A histidine in a surface loop, flanked by proline, leucine and phenylalanine, marks the site that a nanobody addresses on diaminopimelate epimerase from Chloroflexota. Beside this loop runs the target's N-terminal strand. All structures here are models, and computation alone decides whether a change helps, harms or leaves binding as it was.

Target sequence: MELRLTLASMGNPHAIHWIDADVDQFPLARIGPQVEHHPLFPNRTNFQVVQVLSPEHVRHRVWERGTGITLASGTSASAVCAAGRLTGRTGDSITDSLPGGDLELSWDGQGSVFMTGPAARVFDAEWHEA

Starting nanobody, numbered sequentially: QVQLQESGGGLVQAGGSLRLSCAASGRPGRLLGNGWYRQAPGKERELVATINAGGITKYADSVRGRFTIARDNAKNTVYLQMNSLNPEDTAVYYCNAAFDGGLPGEVTLYWGQGTQVTVSS

Modelled complex:
């Protein structure tokens, strides 16, 4: 089995897998714990599965470190926004469609990621290198 | 495309030894690390041993002093030398690897198909 990951940090670690297929077909419950506990990540990691629908829209499923599958995550959405822009998969602003609802995020490539929703917050976007 | 091929499993008597191999084929990027996991019937996967890019090794307490992980970078192969085997070591053994993905901040994880180790009493 092969899994390609983009690594990001929002103060906490994230591993992001980009797929062309439907995110609901991804075996998240089986693969999530194997990524979280992979020896590459000595402090474990959050795991994100992202289907890019357009440069402005992604569908997203979350495996949270220590928790498992969750419906939404602010730091996970922020990591996806920053990584999507930095890797050229998305533009500056995206709708991130999670099982718990849609979040609107934007990042200008520097400074904080801006997120609109019930938990709107400002984050610094950093590329975590291992 | 990189593939991991495990070999060296089989049936062995208690107190015996086996050497597992995990060869990476294809054109991998820079190696970041390797590991071995095992899964006995009805149990969760257990981390057995790891070796990072710098050669630093770590072992599960249940195998410390009996198992040795080693790597041959020229052959892209990681080994698990298993000595003083007991029936509780019976499991499917999986190798994994992480390689640099070629772009900044990208990595690729690989898992093998597994090889059966059976230790008879």

The nanobody's CDR3 pairs with that strand: the backbones of Gly105, Val107, Leu109 and framework Trp111 hydrogen-bond to target Leu7, Leu5, Leu3 and Met1, respectively. Binder Tyr37, Thr50 and Asn96 meet Pro39 in the target's His38 loop. Each step makes substitutions in the parent sequence, the best design so far.

## Step 1: A98F + Y110H

A98F + Y110H underperforms the parent in silico. In CDR3, Ala98 touches only target Leu40, whereas phenylalanine also reaches Leu5, His38 and Phe41. His110 keeps the tyrosine's contact with target Glu2. However, binder Tyr37 and Asn96 lose target Pro39, and binder Arg45 nears the like-charged target Arg30, suggesting that the added bulk shifts the fit.

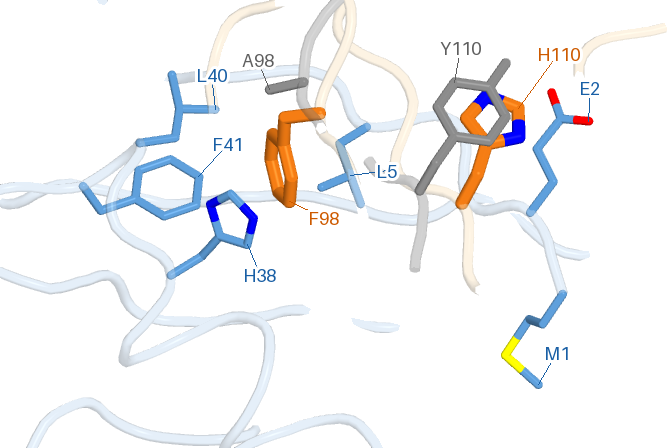
A98F + Y110H near target Glu2, Leu5, His38, Leu40 and Phe41, with old side chains gray, new ones orange and target residues blue. Each close-up shows one of several predicted models, with close polar atoms joined by dashes; the description keeps to bonds found in a majority of the models.

## Step 2: P104G + L109E

With P104G + L109E, the nanobody is far less likely to bind, by the model. No reliable complex emerges. Pro104 has no lasting target contact, but Leu109 rests against target Leu5 and His38. Burying a carboxylate there is probably costly, although glycine may also loosen CDR3.

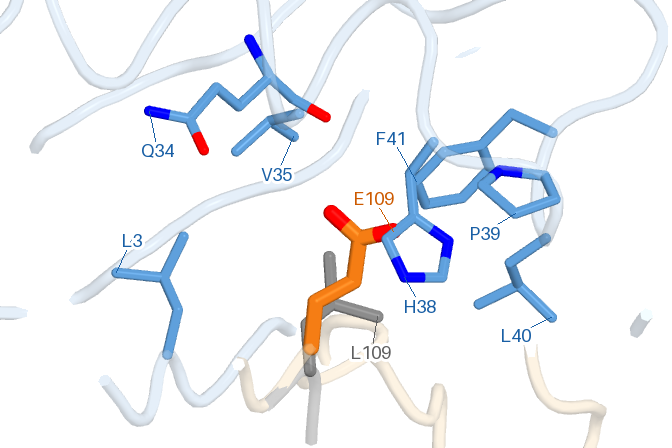
L109E, overlaid on the parent's pose, near target Leu3, His38 and Phe41.

## Step 3: P104W + V107M

P104W + V107M is computed to be strongly unfavorable. Trp104 finds target Glu129, and Met107 adds Phe41 to the valine's partners, target Leu5, Leu7 and Leu40. Meanwhile, binder Trp111 leaves target His38 and binder Asn96 leaves Pro39, though each gains a hydrogen bond. These exchanges do not readily explain so large a penalty.

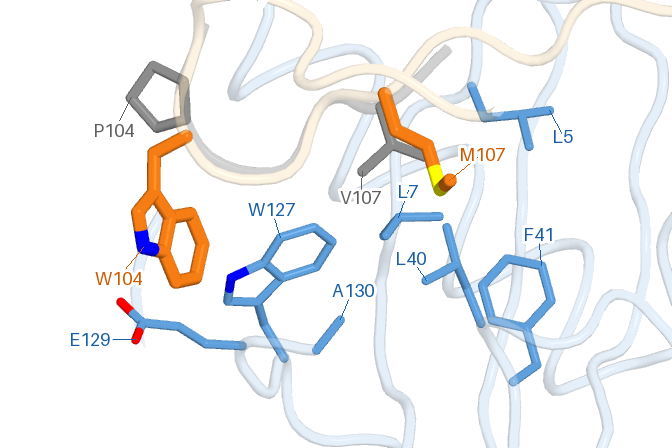
P104W + V107M with target Leu5, Leu7, Leu40, Phe41 and Glu129.

## Step 4: N96L + L109K

N96L + L109K is expected to reduce affinity sharply. The model cannot place this variant with confidence. In the parent, Asn96 lies against target His38 and Pro39, so its replacement may matter. Still, a positive charge at 109 now accompanies the same result as a negative one, pointing to a need for nonpolar packing.

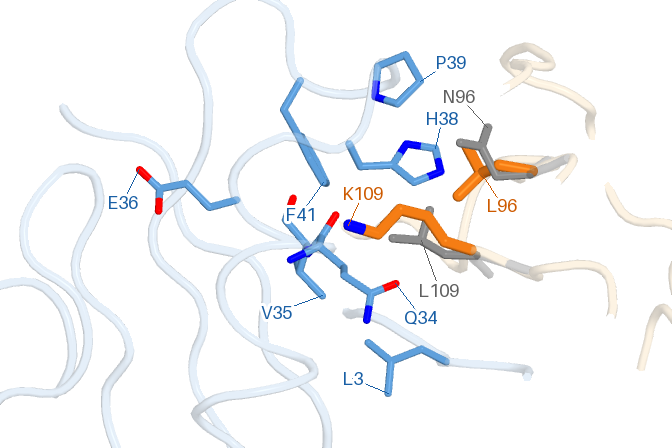
N96L + L109K, superimposed on the parent's pose, near target Gln34, His38 and Pro39.

## Step 5: G105N + T108V

G105N + T108V outperforms the parent in silico. Asn105 keeps the backbone bond to target Leu7, and Val108, like threonine, lies against target Glu2 and Arg4. Arg4 also gains a hydrogen bond from the binder's Gly101 backbone and packing from Glu106. Valine suits an extended strand and may better cover the aliphatic stems of those charged target residues, but neither substitution is tested alone. Both enter the parent sequence.

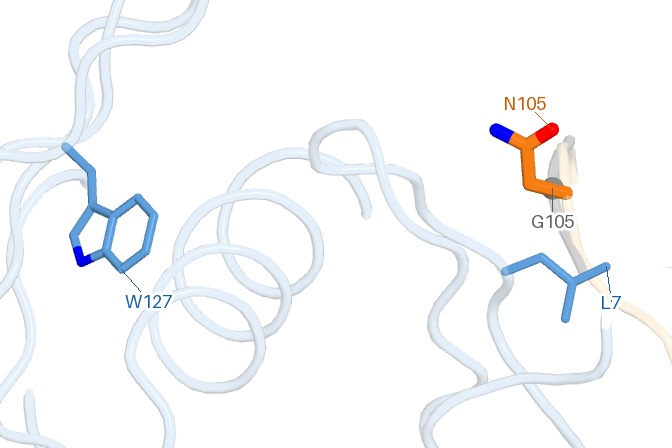
G105N beside target Leu7 and Trp127.

## Step 6: G101Q + N105L

The model finds G101Q + N105L less likely to bind than the new parent. Gln101 still hydrogen-bonds to target Arg4, and Leu105 adds contacts with target Thr6, Leu86 and Trp127. Binder Glu106, however, gives up its packing and salt bridge with Arg4 and pairs with target Arg89. Disturbing the arrangement around Arg4 may outweigh the new hydrophobic contact.

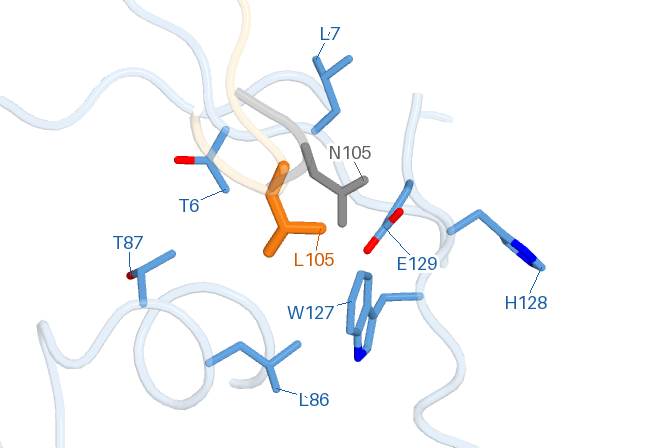
N105L among target Thr6, Leu7, Leu86 and Trp127.

## Step 7: E106K + L109R

A steep fall in affinity is predicted for E106K + L109R. Again there is no dependable pose. Lysine replaces the acidic partner of target Arg4 with a like charge, while arginine brings charge to the leucine's place against target Leu5 and His38. Either could be responsible.

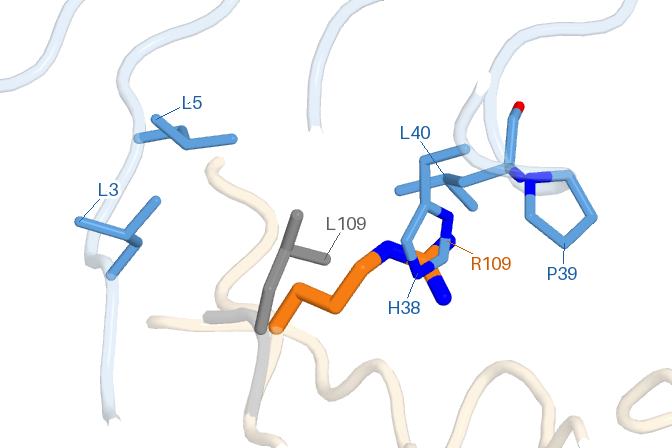
L109R, laid over the parent's pose, near target Leu5, His38 and Leu40.

## Step 8: E106W + L109I

E106W + L109I underperforms by a wide margin in silico. Ile109 preserves the leucine's contacts, but Trp106 only grazes target Arg4 and Leu5. The salt bridge is gone, as is the bond from binder Gly101 to Arg4. The bulky indole seems the likelier cause.

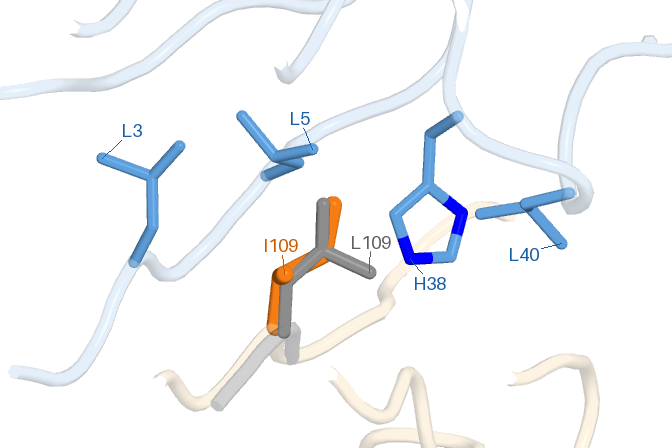
L109I with target Leu3, Leu5, His38 and Leu40.

## Step 9: N105G + L109F

N105G + L109F is computed to be neutral, so the parent stays. Gly105 retains the bond to target Leu7, which needs no side chain. Phe109 extends beyond target Leu5 and His38 to Leu40 and Phe41. The hydrophobic patch evidently has room for a ring, though this pair yields no net gain.

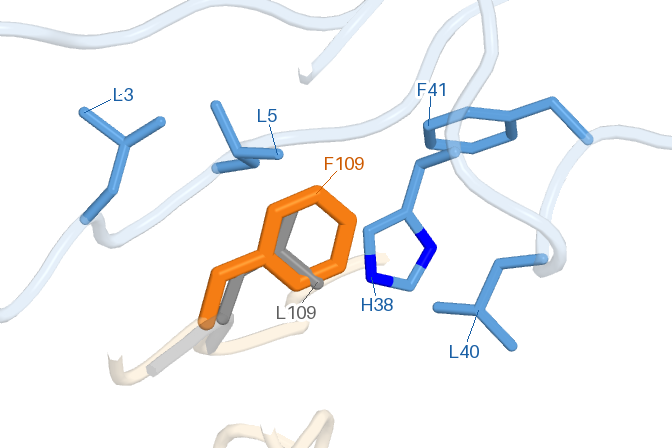
L109F against target Leu5, His38, Leu40 and Phe41.

## Step 10: N105M + L109I

Predicted affinity is essentially unchanged by N105M + L109I. Met105 reaches target Thr6, Leu86 and Trp127, and Ile109 adds target Leu40, while binder Tyr37 loses Pro39. Since isoleucine is tolerated here, the penalty in step 8 more plausibly comes from Trp106.

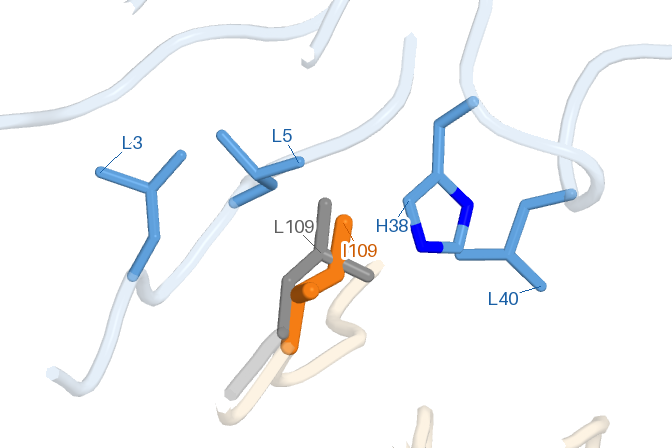
L109I near target Leu3, Leu5, His38 and Leu40.

## Step 11: V108I + L109F

V108I + L109F performs on a par with the parent in silico. Isoleucine, β-branched like valine, keeps the contacts with target Glu2 and Arg4. Phe109 spreads to target Leu3, Leu40 and Phe41. Any benefit may be offset as binder Tyr37 leaves target Pro39 and binder Arg45 approaches target Arg30.

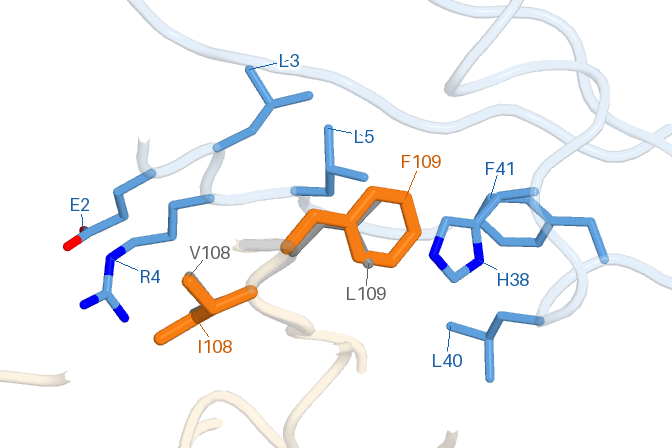
V108I + L109F with target Glu2, Arg4, Leu5, His38 and Phe41.

## Step 12: A53G + L109F

By the model, A53G + L109F is about as likely to bind as the parent. Position 53, in CDR2, makes no steady target contact with either residue. Phe109 again gains target Leu40 and Phe41 while binder Tyr37 loses Pro39, so the ring by itself appears to offer little net advantage.

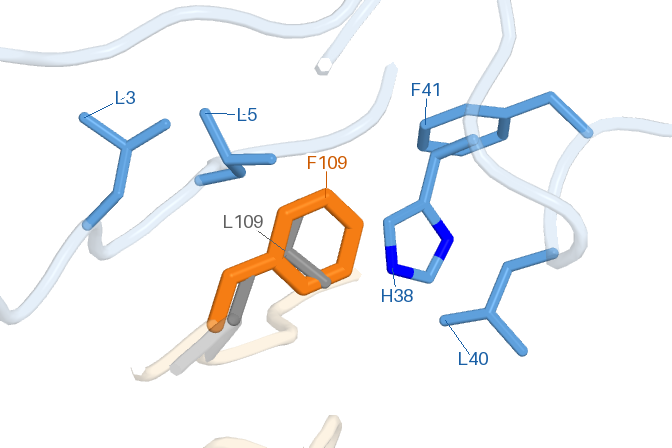
L109F beside target Leu5, His38, Leu40 and Phe41.

## Step 13: G101Y + Y110V

G101Y + Y110V is expected to leave affinity much as it is. Tyr101 loses the glycine's backbone bond to target Arg4 and finds no stable partner, while Val110 still touches target Glu2. Neither that bond nor an aromatic ring at 110 seems essential.

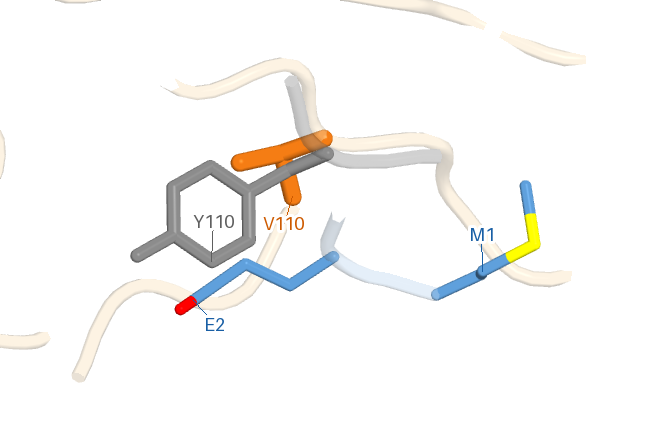
Y110V next to target Met1 and Glu2.

## Step 14: E106T + Y110K

Computation shows no clear difference for E106T + Y110K. Thr106 stays against target Arg4 without a salt bridge, and Lys110 forms a new one with target Glu2. One ion pair may replace the other, or packing against Arg4 may matter more than charge.

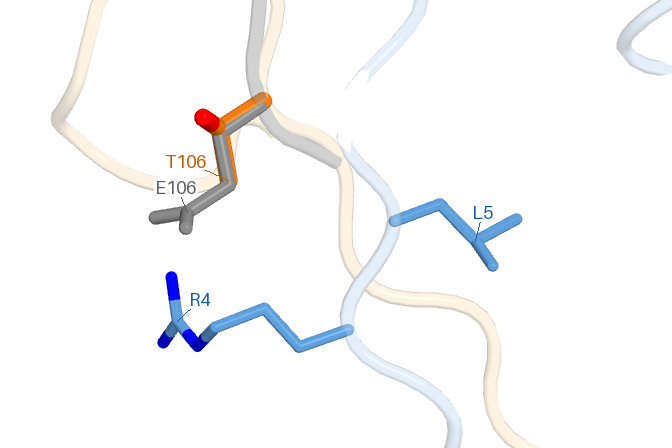
E106T beside target Arg4 and Leu5.

## Step 15: V108P + Y110F

V108P + Y110F is computed to be highly unfavorable. Phe110 keeps the contact with target Glu2, but Pro108 loses it, and binder Gly101 and Glu106 loosen their hold on target Arg4. Because position 110 accepts quite different residues, the probable culprit is proline, whose constrained backbone fits poorly within a paired strand.

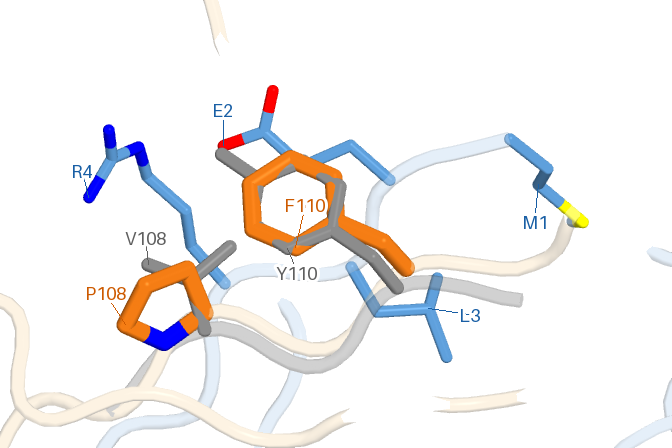
V108P + Y110F along target Met1, Glu2, Leu3 and Arg4.

## Step 16: E106D + V108S

The variant E106D + V108S is much less likely to bind, by the model. The shorter Asp106 leaves target Arg4 for a hydrogen bond with Thr6, and Ser108 makes only glancing contact with target Glu2, Leu3 and Arg4. With the bond from binder Gly101 also lost, Arg4 is left poorly covered, which may explain the drop.

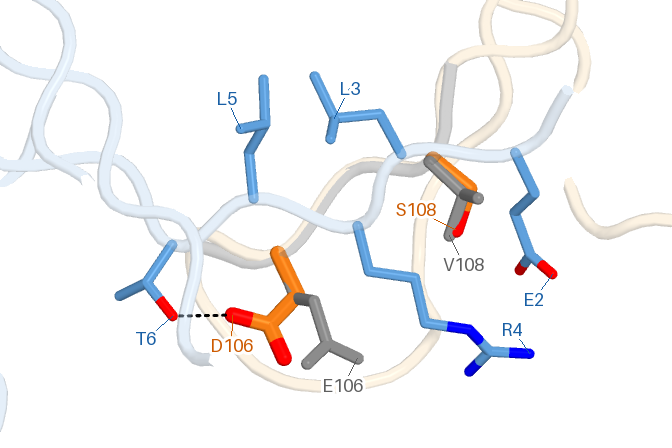
E106D + V108S facing target Glu2, Arg4 and Thr6.

## Step 17: F99V + L109F

F99V + L109F is expected to enhance affinity. Phe109 again adds target Leu40 and Phe41, while neither residue at 99 steadily touches the target. Since L109F is neutral in its other pairings, Val99 probably contributes, perhaps by changing how CDR3 folds, but the contacts do not show how. Both substitutions are kept.

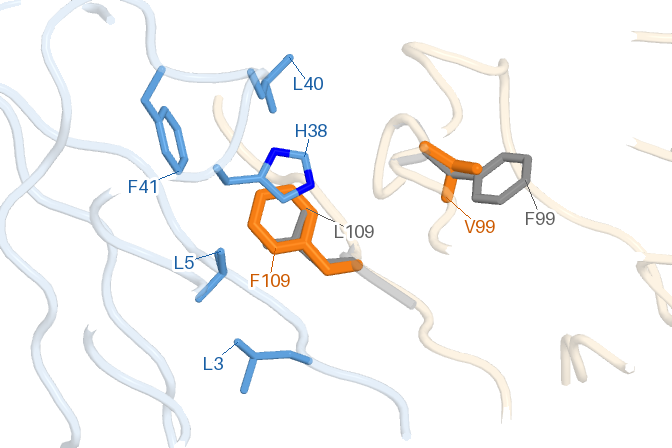
F99V + L109F with target Leu5, His38, Leu40 and Phe41.

## The resulting nanobody

The best design carries F99V + G105N + T108V + L109F. It far outperforms the starting nanobody in silico, and its interface is predicted with confidence.

Final sequence: QVQLQESGGGLVQAGGSLRLSCAASGRPGRLLGNGWYRQAPGKERELVATINAGGITKYADSVRGRFTIARDNAKNTVYLQMNSLNPEDTAVYYCNAAVDGGLPNEVVFYWGQGTQVTVSS

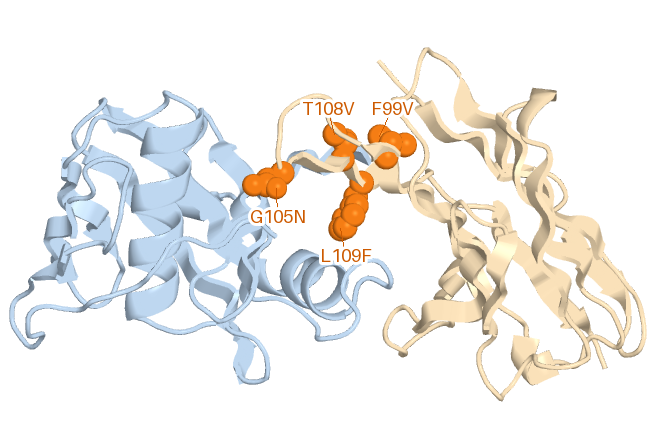
The final complex, with the target pale blue, the binder pale orange and side chains that differ from the start as orange spheres.

The predictions favor a binder that pairs its backbone with target Met1, Leu3, Leu5 and Leu7 through positions 111, 109, 107 and 105. On one face of this strand, Val107 and an uncharged, hydrophobic residue at 109 cover target Leu5 and the His38 to Phe41 loop, with Trp111 against Met1 and Leu3. Leucine, isoleucine and phenylalanine all serve at 109, and phenylalanine does best when accompanied by Val99. On the other face, target Glu2 and Arg4 are best met by valine or isoleucine at 108 and a residue at 106 that stays against Arg4, such as glutamate or, alongside Lys110, threonine. Positions 105 and 110 accept varied side chains.

The models disfavor variants with charge at 109, proline or serine at 108, or tryptophan, lysine or aspartate at 106, although each was tested with a second substitution. Extra bulk at 98, 104 or 107 also appears only in poorer variants, despite the contacts it adds.